The starting design is an antibody Fv modelled against the flagellar export chaperone FliS from Kistimonas, where it lies across a helical face. Every structure and every effect on binding described here is inferred by computation, and none has been observed.

Target sequence: MAYSMGSQNKPVAEGYGNTLRHRSMAANQGERLVLVYTTLVNQLMQAQGYMERHMWAAKGETVGRCLDIFTCLQSSLDHDRGGSIAGNLDELYRYCMLRLLQASRSNEPAIIAEIVHLVKTLKSAWDEIV

Starting design: VH: QVQLQQSDAELVKPGASVKISCKASGYPFTTGVIHWVKQKPEQGLEWIGYIFPLLHITKYNEKFKGKATLTADKSSSTAYMQLNSLTSEDSAVYFCKMPPTPYWGQGTTLTVSS VL: DIVMTQSQKFMSTSLGNRVSVTCKASQNIDNELAWFQQKPGQSPKTLIYSASSRLSGVPDRFTGSGSGTDFTLTINNVQSEDLAEYFCQQDYSHPYTFGGGTKLEIK

A model of the two together, with the target as the first chain:
């Protein structure tokens, strides 16, 4: 999914507006991450619902998509520029993936609720991370 | 199982500060988000804020900015809430909780008396 | 701020009856609502998350329903240990807010 809102003045701003472009790029990255977290929350809640309704095939597919999203988030971390925050996010994504696998194996929807709460917290606090 | 043990009741004078603790056990503290809630009989429940120690994030209900300060000590698995410039309006029971667990901390009663 | 309204402050019922506790949000909160039980002299306990999902160990006679702005906690086959106050809370947007509570009495 593209996070672009359509840029109107890119060529004119390039020379002097590097600071404006860096702020704009950071805002676009934040908007993209919020969309990814929103998608992840929706998929986690779908998996929770499928689990509660005993729809095992749909649950398995949806859990798989959630794991792919977490893996993508994890592999997109910039440890060089992100410092300790990137390491802590990596730890959190790893925790969420392990818990999600546990939830799926044991069919415990409350574990998915824990993961949803963590991802919502990330989503709501994104501006404070960057 | 997950348990949240809060510090004992406090009786303090107006203008003082108090620091309430919430010690977690039975889960990895660093991945937990600890919320704080105020309860007064006539005013019900109010969300104060949360601390996410892993990411060094705090979030406050605007009503409590300047009143409450949330901190955590990862090595002792303990979250803290400091309340400043106490008045009688701060007399309440204060709870910590970690969503979505079924249990909250046992509560800490704060009485501010002149 | 999203206002959560529990219009009934007190409800009285008999053992075995069905009772419904309502909670209304001042704006759409999707299904991002939790229900809590607080027995006299005790701390709250989470019963329901995501409007309708029971936590482990919560009896089947507790059911949550609703989405958007109108939510209901239904207690079937009311037992003596259900004497408590019931609160809703939204976690859709900051600040998170609670309903005023509904005290359930058992005759």
């Amino acid at each position: 999914m593209a996070y672009s809102m359509g840029s109107q003045n890119k060529p004119v701003a390039e020379g002097y507006g590097n600071t404006l472009r860096h702020r704009s790029m950071a805002a676009n990255q934040g908007e993209r991450l919020v969309l990814v977290y929103t998608t992840l929350v929706n998929q986690l809640m779908q998996a929770q619902g499928y689990m509660e309704r005993h729809m095992w095939a749909a649950k398995g597919e949806t859990v798989g998509r959630c794991l792919d999203i977490f893996t993508c988030l994890q592999s997109s971390l910039d440890h060089d520029r992100g410092g300790s925050i990137a390491g802590n996010l990596d730890e959190l994504y790893r925790y969420c993936m392990l818990r999600l696998l546990q939830a799926s194996r044991s069919n415990e929807p409350a574990i998915i609720a824990e993961i949803v709460h963590l991802v919502k917290t990330l989503k709501s606090a994104w501006d404070e991370i960057v | 199982q997950v348990q949240l043990q809060q510090s004992d009741a406090e009786l303090v004078k107006p203008g003082a500060s108090v620091k309430i603790s919430c010690k977690a056990s039975g889960y990895p503290f660093t991945t937990g988000v600890i919320h704080w809630v105020k309860q007064k009989p006539e005013q019900g429940l109010e969300w104060i804020g949360y601390i996410f120690p892993l990411l060094h994030i705090t979030k406050y209900n605007e009503k409590f900015k300047g009143k409450a300060t949330l901190t955590a000590d990862k090595s002792s698995s303990t979250a803290y809430m400091q309340l400043n410039s106490l008045t009688s309006e701060d007399s309440a029971v204060y709870f910590c909780k970690m969503p979505p667990t079924p249990y909250w901390g046992q509560g800490t009663t704060l009485t501010v008396s002149s | 701020d999203i206002v959560m309204t529990q219009s009934q402050k007190f409800m009285s019922t008999s053992l075995g009856n069905r009772v419904s506790v309502t909670c209304k949000a001042s704006q759409n909160i999707d299904n991002e609502l939790a229900w809590f039980q607080q027995k006299p002299g005790q701390s709250p306990k989470t019963l329901i998350y995501s409007a309708s999902s029971r936590l482990s160990g919560v009896p089947d006679r507790f059911t949550g329903s609703g989405s958007g702005t109108d939510f209901t906690l239904t207690i079937n086959n009311v037992q003596s240990e259900d004497l408590a106050e019931y609160f809703c809370q939204q976690d859709y947007s900051h600040p998170y807010t609670f309903g005023g509570g509904t005290k359930l009495e058992i005759k």

Numbering is sequential along each chain, not by an antibody scheme, and residues without a heavy-chain or light-chain label belong to the target. Heavy-chain CDR-H2 covers a largely nonpolar patch around Leu89, Leu92 and Thr121, while CDR-H1 and CDR-H3 converge on His117. Light-chain Glu32 forms a salt bridge with Lys120, light-chain Tyr49 rests on Ala110 and Ala113, and light-chain Ser53 hydrogen-bonds to Glu52.

The first candidate changes heavy-chain phenylalanine 52 to tryptophan and heavy-chain threonine 101 to leucine. The phenylalanine lies against Leu92 and Thr121, while the threonine has no stable contact. The candidate ranks higher and becomes the working design. The tryptophan keeps the old contacts and extends to Leu118 and Leu122, whereas the leucine stays clear of the target. Fuller coverage of the nonpolar patch is the likely reason, though neither mutation is tested alone.

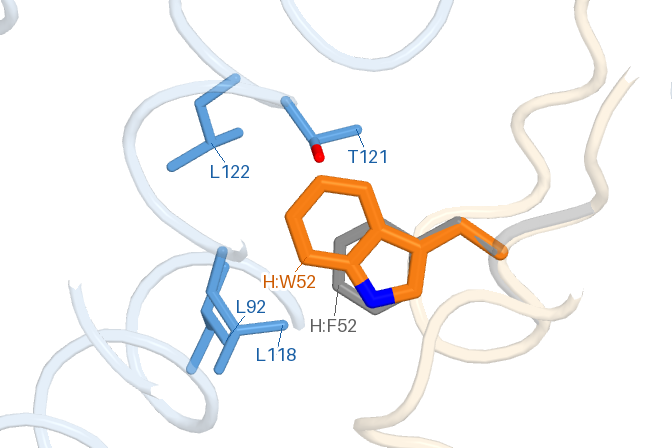
Heavy-chain phenylalanine 52 to tryptophan, with the old binder overlaid on the new pose, the old side chain gray, the new one orange, and target Leu92, Leu118, Thr121 and Leu122 blue. Throughout, dashed lines are the polar contacts of just the one model drawn; the description keeps to bonds found in a majority of the models.

Next come heavy-chain proline 100 to glycine and light-chain histidine 94 to tyrosine. The proline sits on Ala113 and Glu114, and the histidine grazes Ser124. The ranking is about level, so neither is kept. The pose shifts, the glycine backbone hydrogen-bonds to His117, and the tyrosine meets Ser124 and Glu128. These contacts may simply offset the lost proline packing.

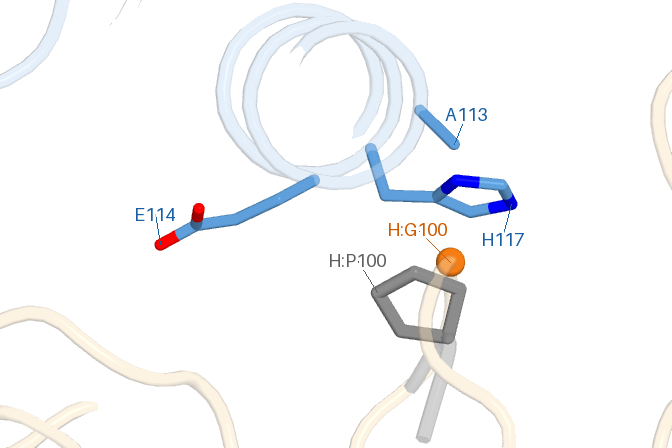
Heavy-chain proline 100 to glycine, with Ala113, Glu114 and His117.

Heavy-chain threonine 31 to valine is paired with heavy-chain proline 99 to tyrosine, replacing residues that touch Tyr95 and His117, respectively. The result is a predicted gain, and both enter the working design. Each new residue keeps the same partner, and heavy-chain Tyr27 now also packs against Tyr95. Valine may suit that ring by trading a hydroxyl for a methyl, and tyrosine offers the histidine an aromatic face, but their shares cannot be separated.

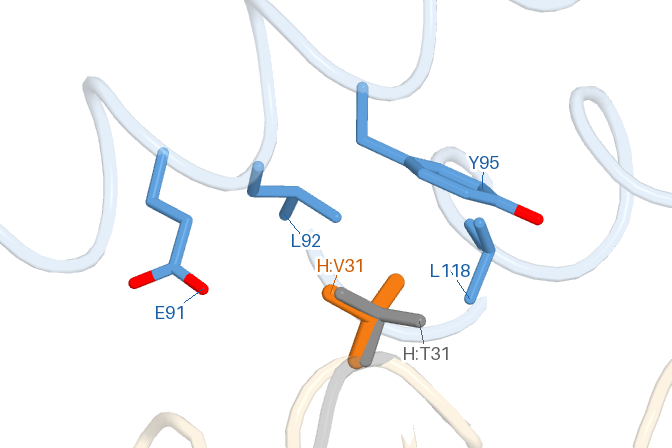
Heavy-chain threonine 31 to valine, with Glu91, Leu92, Tyr95 and Leu118.

Another candidate takes heavy-chain tyrosine 50 to valine and light-chain tyrosine 92 to glutamate. The former rests on Thr121, and the latter makes no lasting contact. This design ranks far lower. Neither replacement engages the target, heavy-chain Val33 also loses Thr121, and heavy-chain Leu55 loses Asn88. Removing the ring probably loosens the packing around Thr121, although the added charge could contribute.

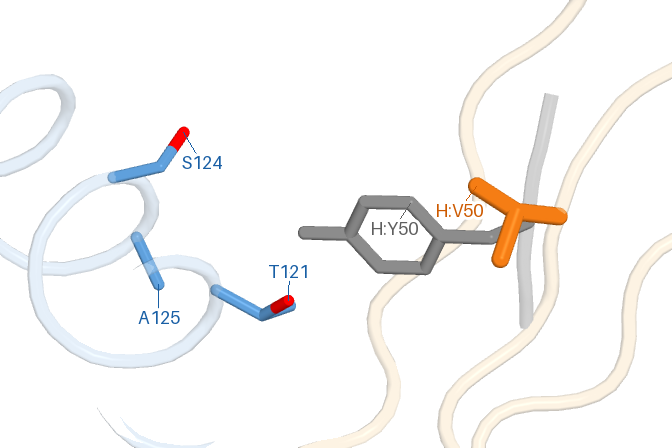
Heavy-chain tyrosine 50 to valine, with Thr121, Ser124 and Ala125.

Heavy-chain proline 100 to glycine and light-chain histidine 94 to tyrosine return, joined by light-chain leucine 55 to tyrosine. The proline touches Glu114, while the histidine and leucine only brush Ser124 and Ala110. The combination ranks higher and becomes the working design. The glycine forms a backbone-to-backbone hydrogen bond with Glu114, light-chain Tyr94 settles on Ser124, and light-chain Tyr55 covers Ala110. Larger rings plausibly close gaps over these small residues. Since the heavy chain has changed since the pair was first tried, light-chain Tyr55 cannot take sole credit.

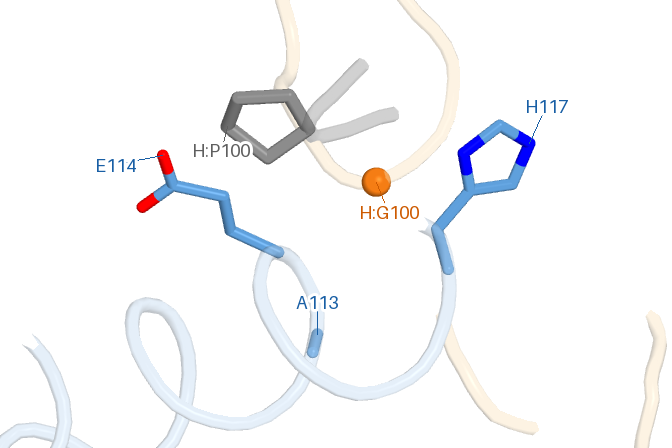
Heavy-chain proline 100 to glycine, shown beside Ala113, Glu114 and His117.

The next mutations are heavy-chain leucine 54 to tyrosine and light-chain aspartate 91 to glutamine. The leucine lies against Asn88, Glu91 and Leu92, and its backbone hydrogen-bonds to Asn88. The aspartate has a backbone hydrogen bond with Lys120. No clear predicted change follows, and the working design stands. Both bonds survive, as backbone interactions often do. The tyrosine gives up Glu91 and Leu92, perhaps balanced by heavy-chain Val31 reaching Leu92.

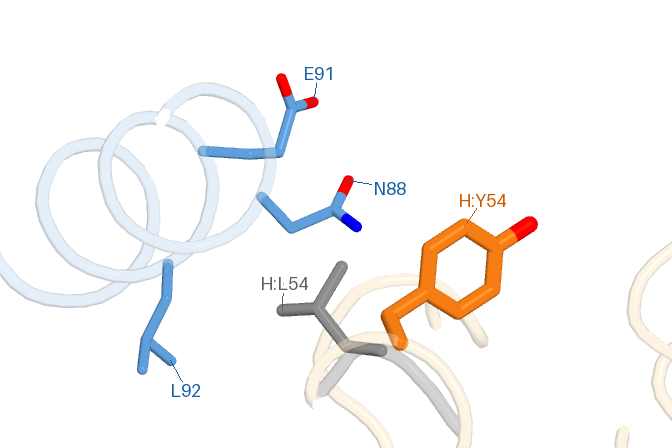
Heavy-chain leucine 54 to tyrosine, with Asn88, Glu91 and Leu92.

Heavy-chain leucine 54 to lysine revisits that site, together with heavy-chain valine 33 to isoleucine, where the valine touches His117 and Thr121. The candidate ranks about the same and is set aside. The lysine holds Asn88 and forms a salt bridge with Glu91 but leaves Leu92, while the isoleucine swaps His117 for Leu118. Both look like even trades, and exposed salt bridges often add little because water competes for the charges.

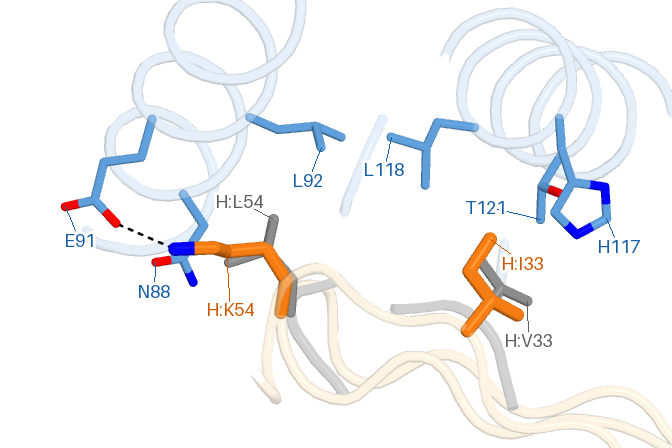
Heavy-chain leucine 54 to lysine and valine 33 to isoleucine, with Asn88, Glu91, Leu92, His117, Leu118 and Thr121.

In CDR-H3, a candidate changes heavy-chain tyrosine 99 to aspartate and heavy-chain glycine 100 to glutamate. The tyrosine packs against His117 and has a backbone hydrogen bond with it, and the glycine bonds to the Glu114 backbone. The predicted loss is large. Both acids hydrogen-bond to His117, but the ring and the Glu114 bond are gone. Partly burying two negative charges near Glu114 probably costs more than the new bonds return.

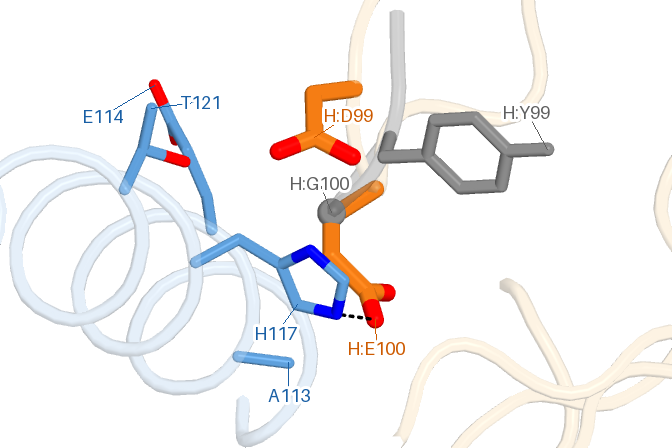
Heavy-chain glycine 100 to glutamate and tyrosine 99 to aspartate, with Ala113, Glu114, His117 and Thr121.

Heavy-chain tyrosine 99 to histidine, again opposite His117, comes with light-chain asparagine 31 to valine, at a residue that skims Met45. The ranking hardly moves, and neither is adopted. The new histidine still packs against His117, without the backbone bond, and the valine stays marginal. A smaller ring appears sufficient.

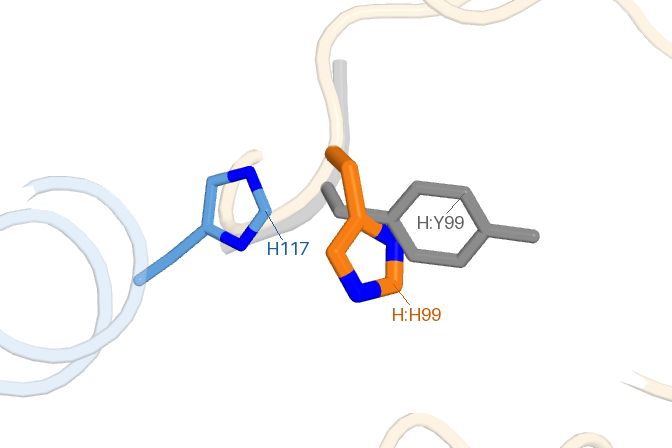
Heavy-chain tyrosine 99 to histidine, with His117.

Heavy-chain leucine 55 to serine alters a residue resting on Asn88 and Leu89, and light-chain aspartate 91 to leucine alters the backbone partner of Lys120. This candidate ranks lower. Neither new residue keeps a contact, and heavy-chain Trp52 slips off Leu118. Lost nonpolar cover over Leu89 is a plausible cause, though the light-chain mutation may share the cost.

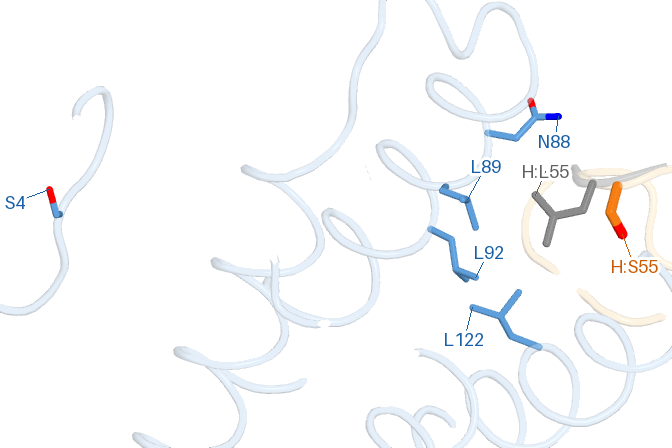
Heavy-chain leucine 55 to serine, with Ser4, Asn88, Leu89, Leu92 and Leu122.

Then come heavy-chain proline 28 to alanine and heavy-chain glycine 100 to leucine. The proline touches Tyr95, and the glycine makes its backbone bond with Glu114. A predicted loss results. The alanine falls short of the target, and the leucine touches Glu114 without the bond. Heavy-chain Tyr27 also loses its hydrogen bonds to Tyr95 and Glu114, suggesting that one or both mutations disturb how the loops sit.

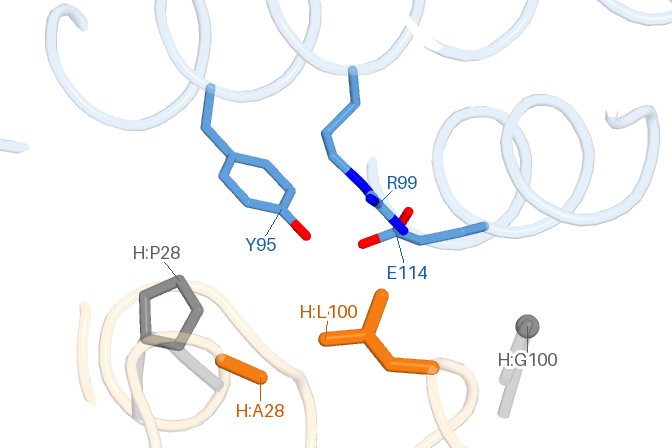
Heavy-chain glycine 100 to leucine and proline 28 to alanine, with the old binder overlaid on the new pose, near Tyr95, Arg99 and Glu114.

One candidate combines heavy-chain threonine 30 to phenylalanine, heavy-chain leucine 101 to glycine and light-chain tyrosine 94 to phenylalanine. The threonine grazes Glu91, the leucine by now packs against Glu114, and the tyrosine lies on Ser124. It ranks below the working design. The phenylalanines pack against Glu91 and Ser124, respectively, but the glycine touches nothing. Lost packing and a floppier CDR-H3, now with adjacent glycines, could explain this, although no mutation is isolated.

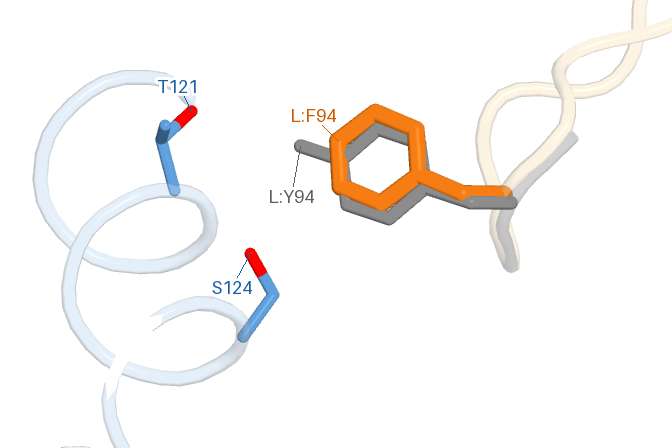
Light-chain tyrosine 94 to phenylalanine, with Thr121 and Ser124.

Heavy-chain tyrosine 99 to phenylalanine and light-chain aspartate 91 to proline act at the contacts with His117 and Lys120. The prediction is essentially unchanged, as is the working design. Both backbone bonds persist, and the ring still meets His117. Neither the hydroxyl nor the carboxylate seems necessary.

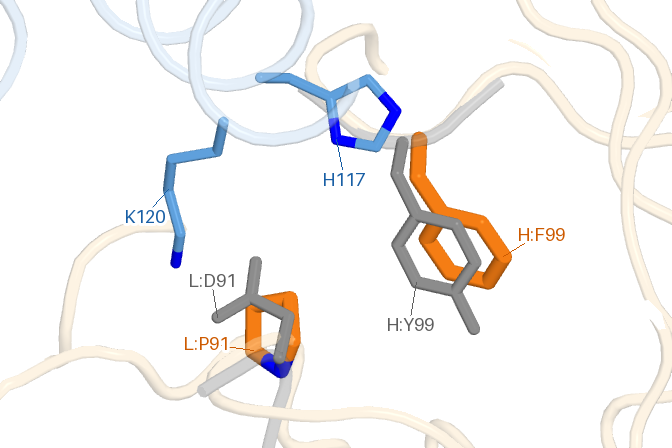
Heavy-chain tyrosine 99 to phenylalanine and light-chain aspartate 91 to proline, with His117 and Lys120.

Heavy-chain tyrosine 99 to phenylalanine, at His117, is tried again with light-chain glutamate 32 to aspartate, at the salt bridge with Lys120. The candidate roughly ties and is not kept. The ring holds its contacts, and the shorter acid still reaches the lysine. Light-chain Asp91 loses its backbone bond without evident cost, which suggests that this bond matters little.

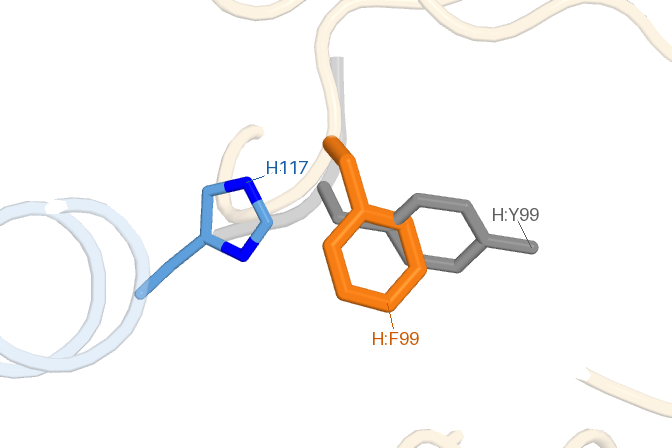
Heavy-chain tyrosine 99 to phenylalanine, with His117.

Three heavy-chain mutations follow: proline 28 to phenylalanine, tryptophan 52 to leucine and tyrosine 99 to histidine. The proline touches Tyr95, the tryptophan spans Leu92, Leu118, Thr121 and Leu122, and the tyrosine meets His117. The ranking falls steeply. The leucine merely brushes Thr121. The phenylalanine keeps Tyr95, but heavy-chain Tyr27 loses both Tyr95 and Glu114. Since the histidine was tolerated earlier, the uncovered nonpolar patch is the leading suspect, with disruption of CDR-H1 also possible.

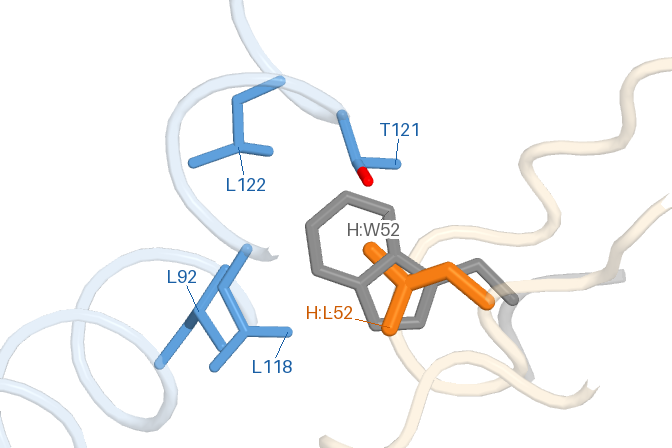
Heavy-chain tryptophan 52 to leucine, with Leu92, Leu118, Thr121 and Leu122.

Light-chain serine 53 to histidine is paired with light-chain tyrosine 96 to asparagine. The serine hydrogen-bonds to Glu52, and the tyrosine only just reaches His117. Neither a gain nor a loss is predicted, so the working design stays. The histidine keeps the bond and adds packing against Glu52, while the asparagine makes no contact. Both sites seem peripheral.

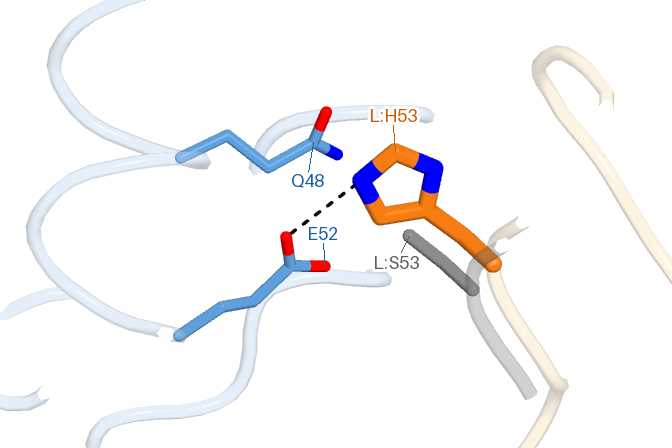
Light-chain serine 53 to histidine, with Gln48 and Glu52.

The same residues, facing Glu52 and His117, also undergo light-chain serine 53 to aspartate and light-chain tyrosine 96 to phenylalanine. This candidate ranks about level and is not carried forward. The aspartate puts a like charge near Glu52, the phenylalanine has no stable contact, and light-chain Tyr94 gains a hydrogen bond to Ser124. The contacts do not clearly explain why the repulsion is tolerated, though water may screen it.

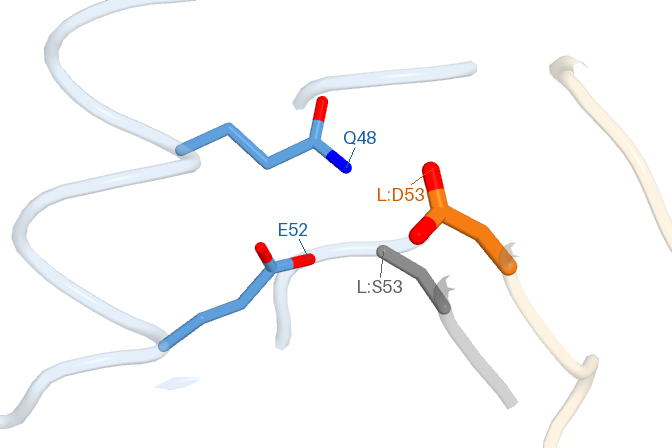
Light-chain serine 53 to aspartate, with Gln48 and Glu52.

The best design overall is the fifth candidate, which ranks far higher than the start and has a confidently predicted interface. It carries heavy-chain Val31, Trp52, Tyr99, Gly100 and Leu101, with light-chain Tyr55 and Tyr94.

Final design: VH: QVQLQQSDAELVKPGASVKISCKASGYPFTVGVIHWVKQKPEQGLEWIGYIWPLLHITKYNEKFKGKATLTADKSSSTAYMQLNSLTSEDSAVYFCKMYGLPYWGQGTTLTVSS VL: DIVMTQSQKFMSTSLGNRVSVTCKASQNIDNELAWFQQKPGQSPKTLIYSASSRYSGVPDRFTGSGSGTDFTLTINNVQSEDLAEYFCQQDYSYPYTFGGGTKLEIK

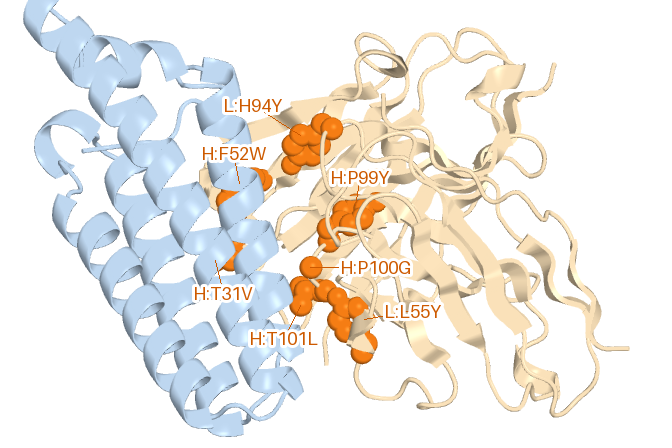
The final complex, with the target pale blue, the binder pale orange, and side chains that differ from the start as orange spheres.

Against this target, the predictions chiefly favor close nonpolar coverage of the helices. That means a large aromatic at heavy-chain 52 over Leu92, Leu118, Thr121 and Leu122, flanked by heavy-chain Tyr50 on Thr121 and heavy-chain Leu55 on Leu89. They favor a ring at heavy-chain 99 against His117, whether tyrosine, phenylalanine or histidine, followed by heavy-chain Gly100 and Leu101 at Glu114. Heavy-chain Tyr27, Pro28 and Val31 surround Tyr95, light-chain tyrosines cover Ala110 and Ser124, and an acid of either length at light-chain 32 pairs with Lys120. Heavy-chain 54 and light-chain 53 and 96 accept varied chemistry.

Because the mutations came in groups, each assignment is an inference. The predictions argue against shrinking heavy-chain 50, 52, 55 or 101, adding bulk at heavy-chain 100, or placing acids in CDR-H3 near Glu114, even when they offer new hydrogen bonds.